# Side-chain replacements in a nanobody against Immunity protein 51

The starting design is a 113-residue nanobody (VHH) modelled against Immunity protein 51 from Isosphaeraceae, possibly a single domain of that protein.

Target sequence: MGGEAYFVAPDACPRRSVSDHVQQLTATGYPCREEADEWGHWVVFDGLESTLNFTVEEGVAVFATFEMAVMNDPPELFDAVERAFAEAGWETGPVEEG

Starting nanobody: EVQLVESGGGVVQPGGSLRLSCVASRIPSRPSVMAWYRQTPGNQRDWLATITNTGKKVYADSVKGRFTVSRDNAKNTVYLQMNSLRPEDTALYYCRDEGHRYWGQGTLVTVSS

The two are predicted to dock like this:
């Protein structure tokens, strides 16, 4: 059981790679790494089950979906992720829980 | 789990149009962010368009103005309207549930004179 949120880079937002976002996210106190594969650009948090999936156009991150493992991960993770995207100038969509 | 089935592909002349459908069936869990991708042989899958559960739409630059993504939540279906098709649009088209790491099997679009 988990929740889902999304983050969107506005048109005027500086162009950043997934790697740039990983550096910013790591600074929140939740170390993470990119796992790029045939599925897309995933970011996993060390020792946690929540994930980010970045949508990338020509090396630039344009959209992200955050899947929260609310049963297994600290709820403060979402707050830290939301803050990091807000600091990057991204807009946050509504949280959807199942 | 969600199962995804794409349809609507086919052969069309340059300048033509096609409408692709992606039906999400079986155990849908919660509203999801859905996306369309395409792939040519020997290449990575390219992102084309994303539509959120609230209807926000985001497009890759290469398809803006020609492709429109939409959804009908009552039918658990996402659509890709493709206009002004070019030979370069020839590819296998996939829909994807961005929150659940599911792909469909793809539907083939061939644009040729």
């Amino acid at each position: 059981m988990g929740g889902e949120a999304y983050f969107v880079a506005p048109d005027a937002c500086p162009r950043r790679s997934v790697s740039d976002h990983v550096q910013q996210l790591t600074a929140t106190g939740y170390p993470c790494r990119e796992e790029a594969d045939e599925w897309g650009h995933w970011v996993v948090f060390d020792g946690l089950e929540s994930t980010l999936n970045f949508t990338v156009e020509e090396g630039v991150a344009v959209f992200a979906t955050f899947e929260m493992a609310v049963m297994n991960d600290p709820p403060e993770l979402f707050d830290a992720v939301e803050r990091a995207f807000a600091e990057a100038g991204w807009e946050t969509g509504p949280v959807e829980e199942g | 789990e969600v199962q995804l089935v794409e349809s609507g592909g086919g052969v069309v002349q340059p300048g033509g149009s096609l409408r692709l459908s992606c039906v999400a069936s079986r155990i849908p869990s919660r509203p999801s962010v859905m996306a369309w991708y395409r792939q040519t042989p020997g290449n990575q899958r390219d992102w084309l368009a994303t539509i959120t559960n609230t209807g926000k739409k985001v497009y890759a630059d290469s398809v803006k103005g020609r492709f429109t993504v939409s959804r009908d939540n009552a039918k658990n279906t996402v659509y890709l309207q493709m206009n002004s098709l070019r030979p370069e649009d020839t590819a296998l088209y996939y829909c994807r549930d961005e929150g659940h790491r599911y792909w469909g099997q793809g539907t083939l679009v061939t644009v040729s004179s």

Numbering runs sequentially along each chain, not by an antibody scheme. All structures and binding effects here are computed, and no nanobody has been made or assayed.

The nanobody sits across the target's β-strands. Its V33 (CDR1) and T50, T52 and V58 (CDR2) gather around target F63, while its framework W47 rests on target T55, E57 and V62. Binder R96, R101 and W103 meet the target's loop residue W39, and binder R30 forms a salt bridge with target E67. Each variant is built on the incumbent, the best design so far, and compared with it.

## N53S + G99S

N53S + G99S is predicted to diminish binding. In the starting design, binder N53 in CDR2 lies against target E96, and binder G99 in CDR3 grazes target E4, T65 and E67. The variant cannot be placed on the target with confidence, so neither serine can be assessed. The starting design remains the incumbent.

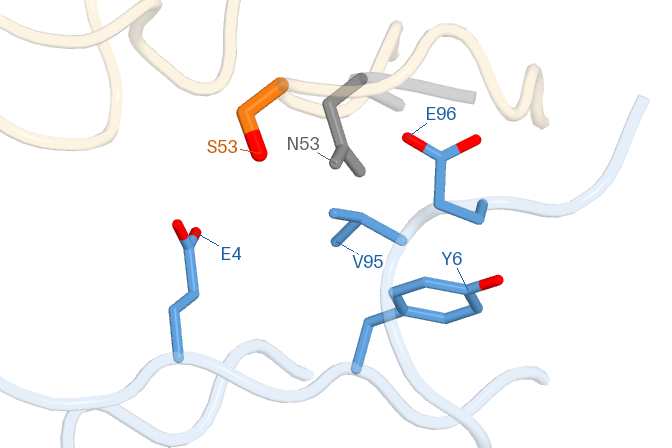
N53S near target E4, Y6, V95 and E96, with the old side chain gray, the new one orange and target residues blue. Here and below, any dashes link polar atoms that lie close in one sampled model; the description keeps to bonds found in a majority of the models.

## N53D + K56L

With N53D + K56L, the modelled interaction gets much stronger, and the pair enters the incumbent. CDR2 position 56 trades a lysine against target V8 for a leucine against target Y6, plausibly a better match for this ring and its nonpolar neighbours. Binder D53 puts a like charge near target E96, which is normally unfavorable. Binder S32 also gains a hydrogen bond to target E4, while binder R96 stops packing against target W39. The contributions of the two replacements cannot be separated.

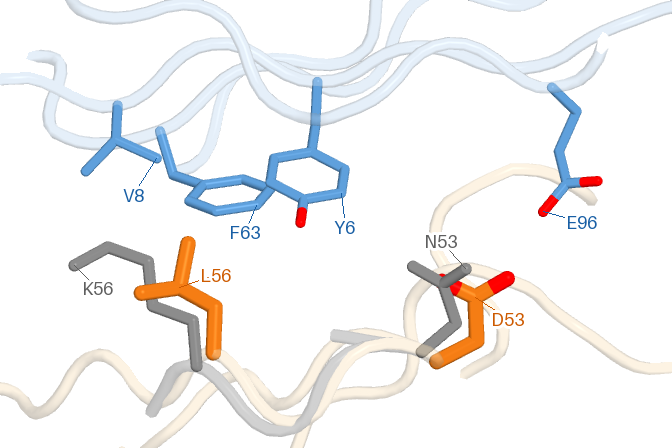
K56L and N53D with target Y6, V8, F63 and E96.

## S32P

S32P comes out behind in the prediction and is dropped. The CDR1 serine hydrogen-bonds to target E4 through both side chain and backbone. Proline has neither a hydroxyl nor a backbone NH and makes no stable contact. A new salt bridge from binder R30 to target E4 apparently does not compensate.

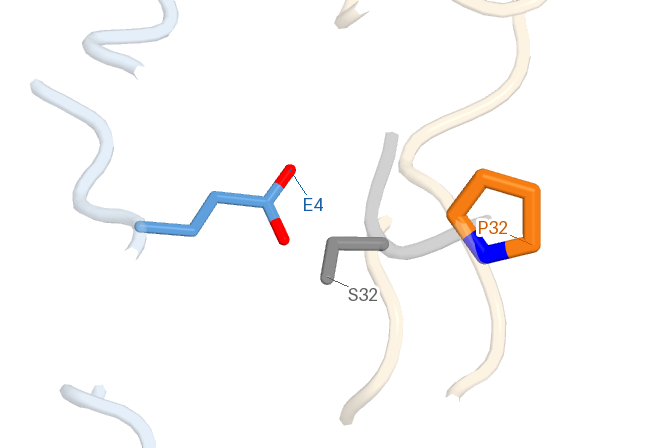
S32P beside target E4.

## R30K + H100P

R30K + H100P is expected to be a weaker binder, so the incumbent stands. Binder R30 only brushes target E96, and binder H100 brushes target E4, W42 and E67; neither new residue keeps a lasting contact. Binder R101 loses its salt bridge to target D37, although framework R45 gains one to target E38. Proline may reshape CDR3, but the pair leaves the cause open.

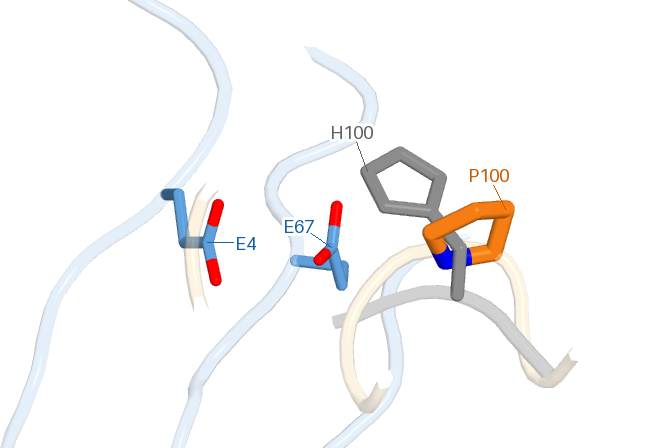
H100P near target E4 and E67.

## R30Y + V58I + G99F

R30Y + V58I + G99F is predicted to boost binding and becomes the incumbent. Where glycine hardly reached the target, binder F99 lays a ring against target E4, A5, T65 and F66. Binder I58 covers target F63 as valine did, and binder Y30 has no persistent contact. Binder E98 gains a backbone hydrogen bond to target T65, while the bonds from binder S32 to target E4 and from its E98 side chain to target N53 lapse. The added ring is a plausible source of the gain, though not isolated here.

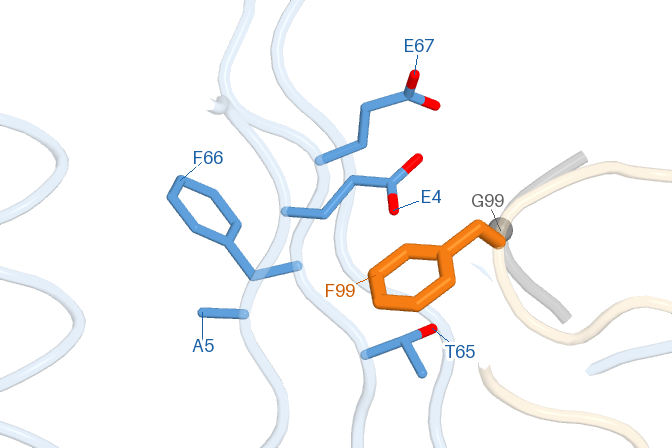
G99F with target E4, A5, T65, F66 and E67.

## L56A

L56A weakens the modelled interaction and is not kept. In this incumbent, binder L56 lies against target V8 and V95, whereas alanine keeps no regular contact. A methyl group seems too short to reach this hydrophobic patch.

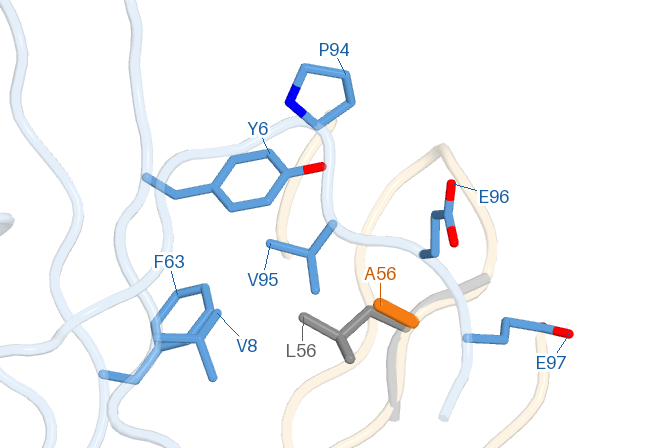
L56A among target Y6, V8, F63, P94 and V95.

## L56T + E98L + F99N

L56T + E98L + F99N falls far behind in the prediction and is discarded. Binder T56 loses leucine's hold on target V8 and V95. Binder L98 touches target F63 but lacks the hydrogen bonds that E98 made to target N53, T55 and T65. The smaller, polar N99 only skims the surface that phenylalanine covered. Any of these losses could contribute.

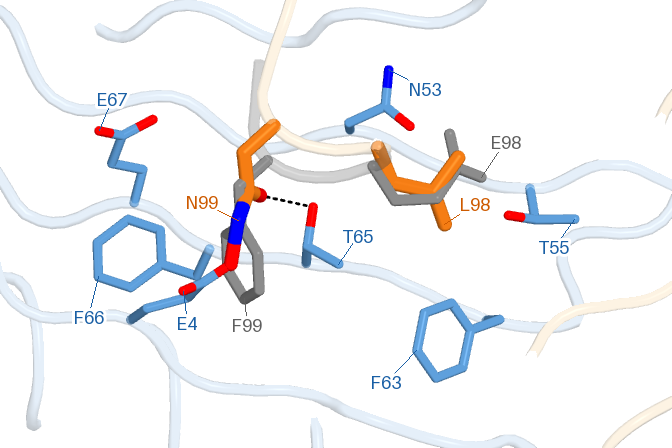
F99N and E98L with target E4, N53, T55, F63, T65 and F66.

## I58N + E98P + F99Y

I58N + E98P + F99Y is predicted to diminish binding sharply, and the incumbent stays. No reliable placement emerges, so the new contacts are unknown. Asparagine is a polar substitute for the isoleucine on target F63, and proline removes a backbone NH where binder E98 bonds to target N53 and T65. Tyrosine at 99 cannot be judged in this company.

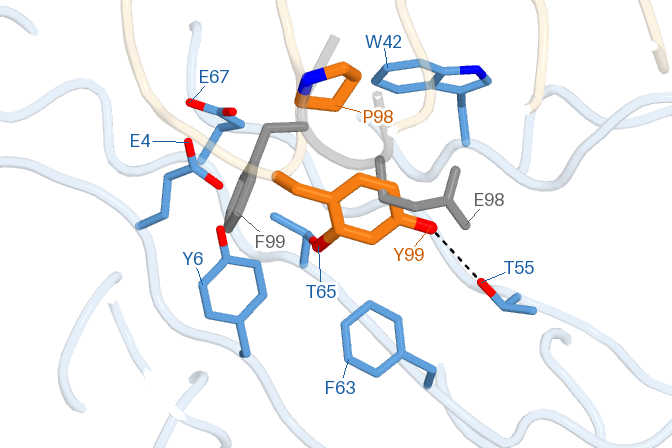
F99Y and E98P near target E4, W42, T55, F63 and T65.

## L56D + R101F

With L56D + R101F, the modelled interaction gets much weaker, and neither is retained. Binder D56 abandons target V8 and V95 and just grazes target Y6. In CDR3, F101 keeps arginine's contact with target W42 and adds target N53, but cannot form its salt bridges to target E35 and D37. Charge is thus added at a nonpolar patch and removed from an acidic one, both likely costs.

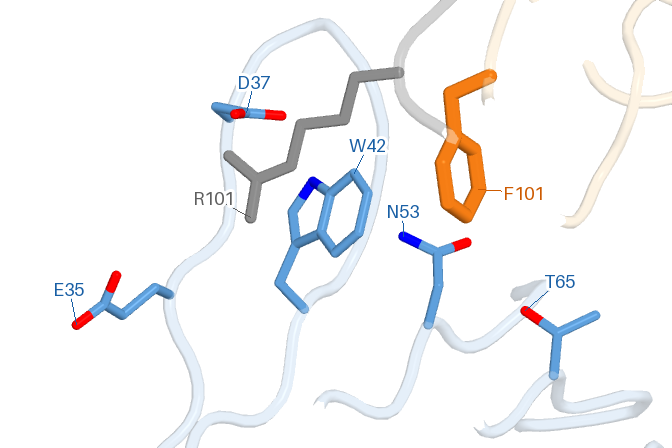
R101F with target E35, D37, W42, N53 and T65.

## F99T

F99T is expected to be a far weaker binder and is set aside. Threonine makes only glancing contact with target E4 and E67, leaving the ring's place on target A5, T65 and F66 uncovered. Binder V33 also loses its packing on target F63 and T65, and binder E98 its backbone bond to target N53. This single replacement suggests that F99 also steadies its neighbours.

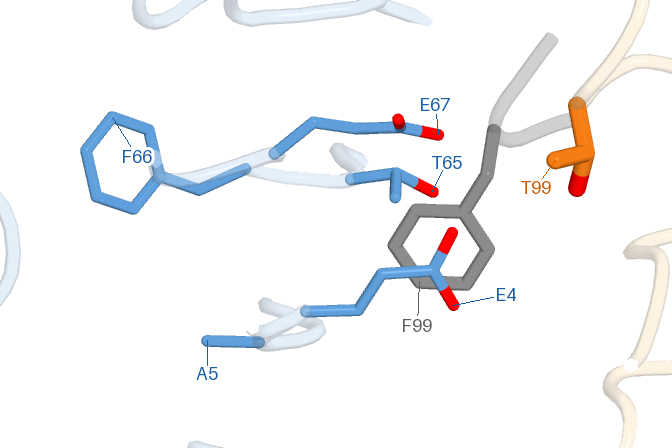
F99T with target E4, A5, T65, F66 and E67.

## V33P + E98D + R101L

V33P + E98D + R101L comes out well behind in the prediction, leaving the incumbent in place. Binder P33 retains target Y6 and F63 but loses T65. Binder D98, one methylene shorter than glutamate, no longer hydrogen-bonds to target N53, T55 or T65. Binder L101 still meets target W42, without the salt bridges. The lost polar contacts may matter, but no one replacement can be blamed.

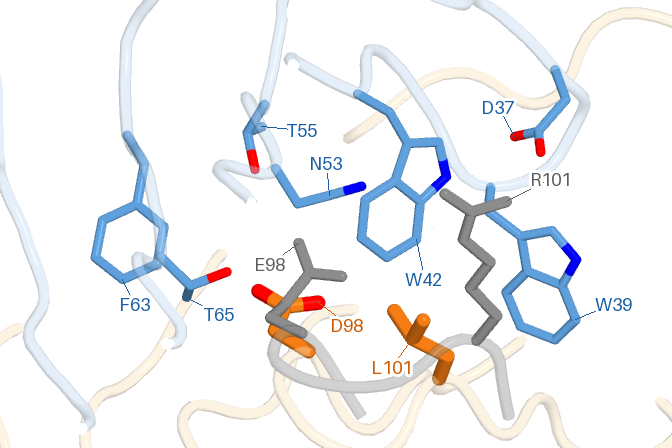
E98D and R101L with target D37, W42, N53, T55, F63 and T65.

## T54D

T54D strengthens the modelled interaction and joins the incumbent. The CDR2 threonine already hydrogen-bonds to target Y6 and touches target P94. Aspartate keeps both, packs against that tyrosine and adds a hydrogen bond to the backbone of target V95. Binder L56 now reaches target Y6, while binder V33 leaves it. The short carboxylate appears well placed to link the target's strand and loop.

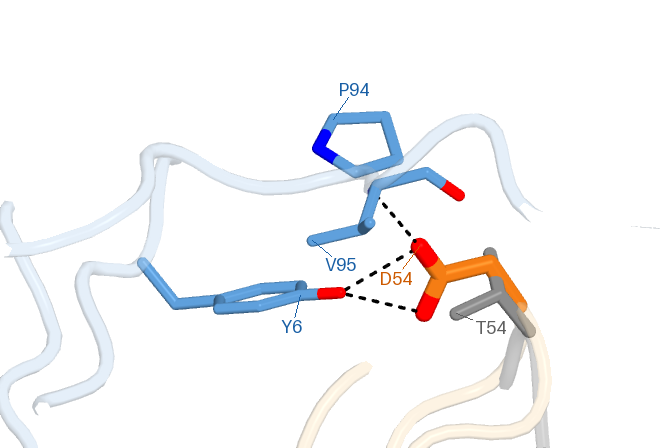
T54D with target Y6, P94 and V95.

## Y30R + S32P

Y30R + S32P leaves predicted binding about unchanged, so the incumbent is kept. Neither residue at binder position 30 holds a contact. Binder S32, again hydrogen-bonded to target E4 in this incumbent, gives way to a proline that merely brushes it, and binder D54 loses its bond to target V95. The contacts do not explain why proline is tolerated here when it was costly earlier.

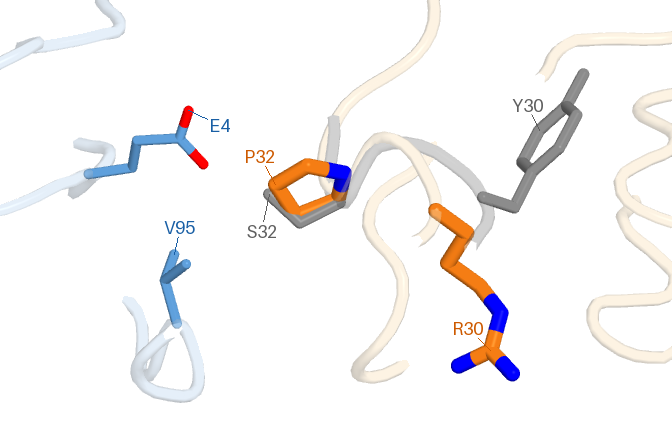
S32P and Y30R with target E4 and V95.

## R96V

R96V is predicted to diminish binding and is not adopted. The CDR3 arginine hydrogen-bonds to the backbone of target W39, which valine's short, nonpolar side chain cannot do. Binder E98 also loses its backbone bond to target N53, and binder R101 its salt bridge to target E35. R96 may therefore help position the whole loop.

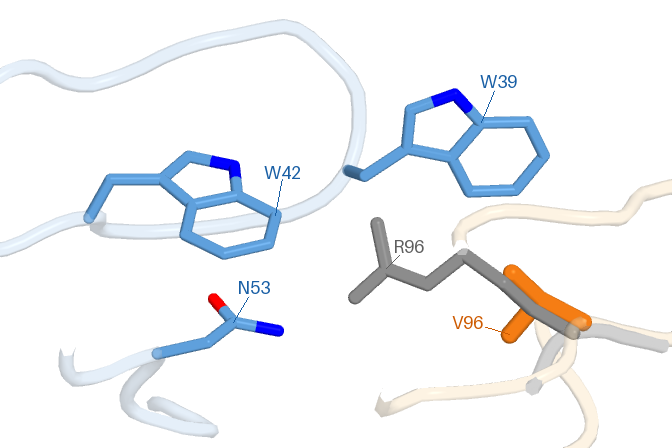
R96V near target W39, W42 and N53.

## S29Y + F99L

S29Y + F99L is expected to be a weaker binder, and the incumbent holds. Binder position 29 makes no sustained contact as serine or tyrosine. Binder L99 keeps target T65 but loses E4 and F66, although binder E98 gains a hydrogen bond to target N53. Leucine is hydrophobic but perhaps lacks the ring's breadth.

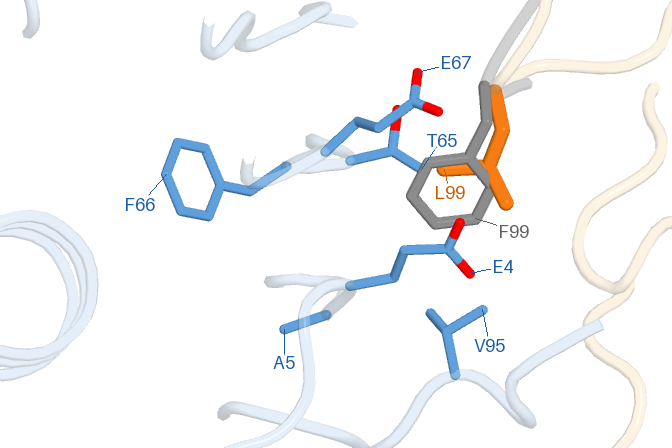
F99L with target E4, A5, T65, F66 and E67.

## V33Y + D54E + F99L

V33Y + D54E + F99L comes out behind in the prediction and is left out. Binder Y33 spreads over target E4, A5, Y6 and T65 but leaves F63. Binder E54 still lies against target Y6 and P94, yet loses aspartate's hydrogen bonds, perhaps because it is too long. Binder L99 again misses target F66. The share of each replacement is unresolved.

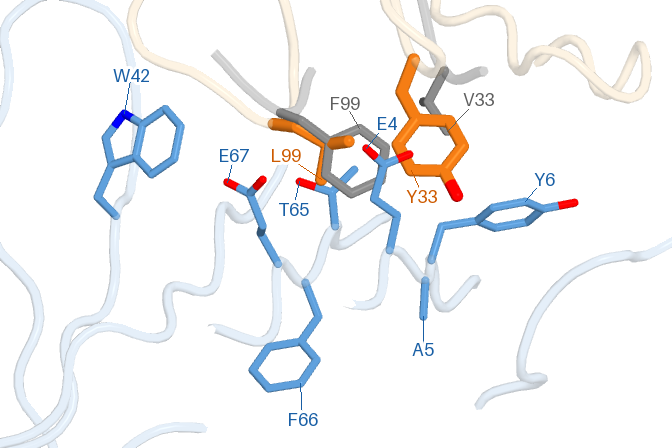
F99L and V33Y with target E4, A5, Y6, T65 and F66.

## T50V + T52N + R101Y

With T50V + T52N + R101Y, the modelled interaction gets far weaker, and none is carried forward. Binder V50 stays on target F63. Binder N52 hydrogen-bonds to target Y6, where threonine packed, while binder D54 loses its contacts with that tyrosine. Binder Y101 meets target W42 and N53 and bonds to target T65, but forfeits the salt bridge to target E35. The new bonds apparently do not make up for those lost.

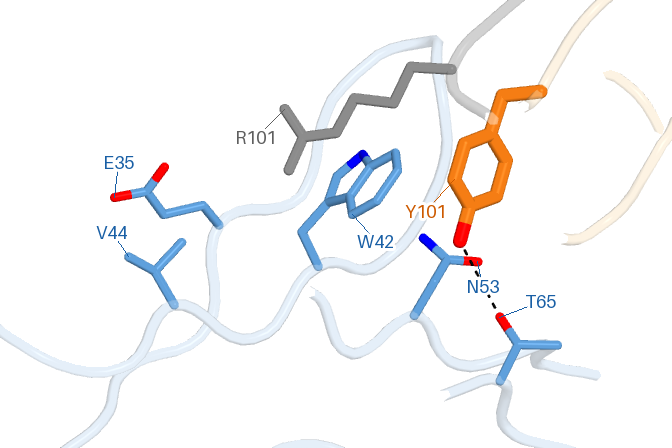
R101Y with target E35, W42, V44, N53 and T65.

## S32T + D54S + F99I

S32T + D54S + F99I is predicted to diminish binding greatly and does not displace the incumbent. Binder T32 lacks serine's hydrogen bond to target E4, and binder S54 lacks aspartate's bonds to target Y6 and V95. Binder I99 keeps only target E4, while binder E98 loses its backbone bonds to target N53 and T65. All three CDRs loosen, so the cost may be shared.

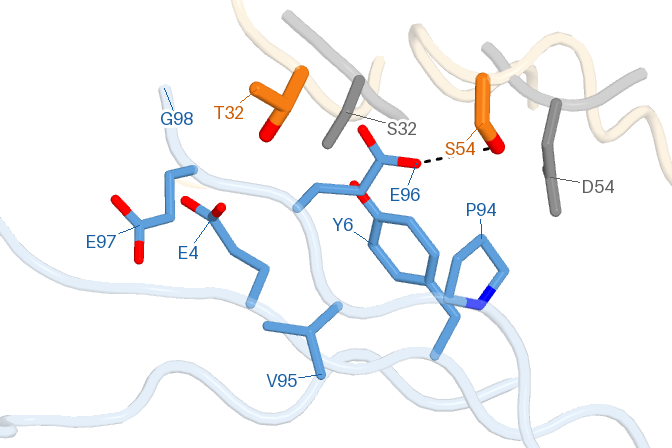
D54S and S32T with target E4, Y6, P94 and V95.

## The overall best design

The best design carries R30Y + N53D + T54D + K56L + V58I + G99F. It is expected to be a much stronger binder than the starting nanobody, and its interface is modelled with confidence.

Final nanobody: EVQLVESGGGVVQPGGSLRLSCVASRIPSYPSVMAWYRQTPGNQRDWLATITDDGLKIYADSVKGRFTVSRDNAKNTVYLQMNSLRPEDTALYYCRDEFHRYWGQGTLVTVSS

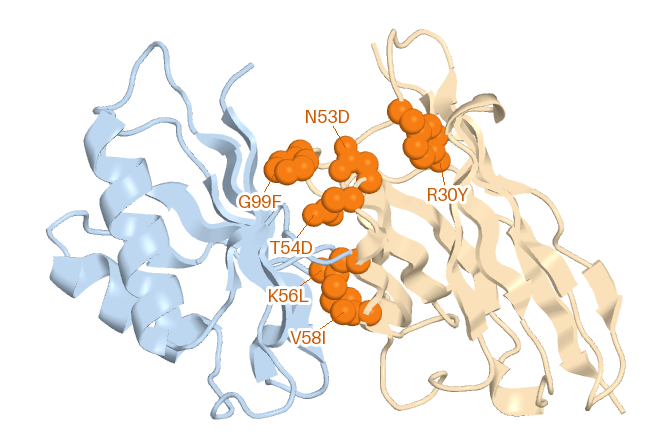
The whole final complex, with the target pale blue, the binder pale orange and side chains that differ from the start as orange spheres.

## What the target wants from a binder

The predictions favor nonpolar cover on the target's strands, bordered by well-placed polar groups. Binder position 99 does best with phenylalanine against target E4, T65 and F66, and position 56 with leucine at target Y6 and V8. Position 54 favors aspartate, which links target Y6 to the V95 backbone, and position 96 arginine, which reaches the target W39 backbone. Single replacements support each of these choices.

Binder E98, bonded through its backbone to target N53 and T65, and binder R101, paired with target E35, also look worth keeping, although they change only alongside other residues. Binder V33, T50 and I58 cover target F63, and framework W47 and W103 provide contacts that no replacement tests. Evidence for binder S32 is mixed, and Y30 and D53 have no demonstrated benefit of their own.

The predictions argue against short or charged side chains at binder position 56, smaller substitutes for the ring at 99, and giving up the positive charges at 96 and 101, even when a replacement brings new contacts.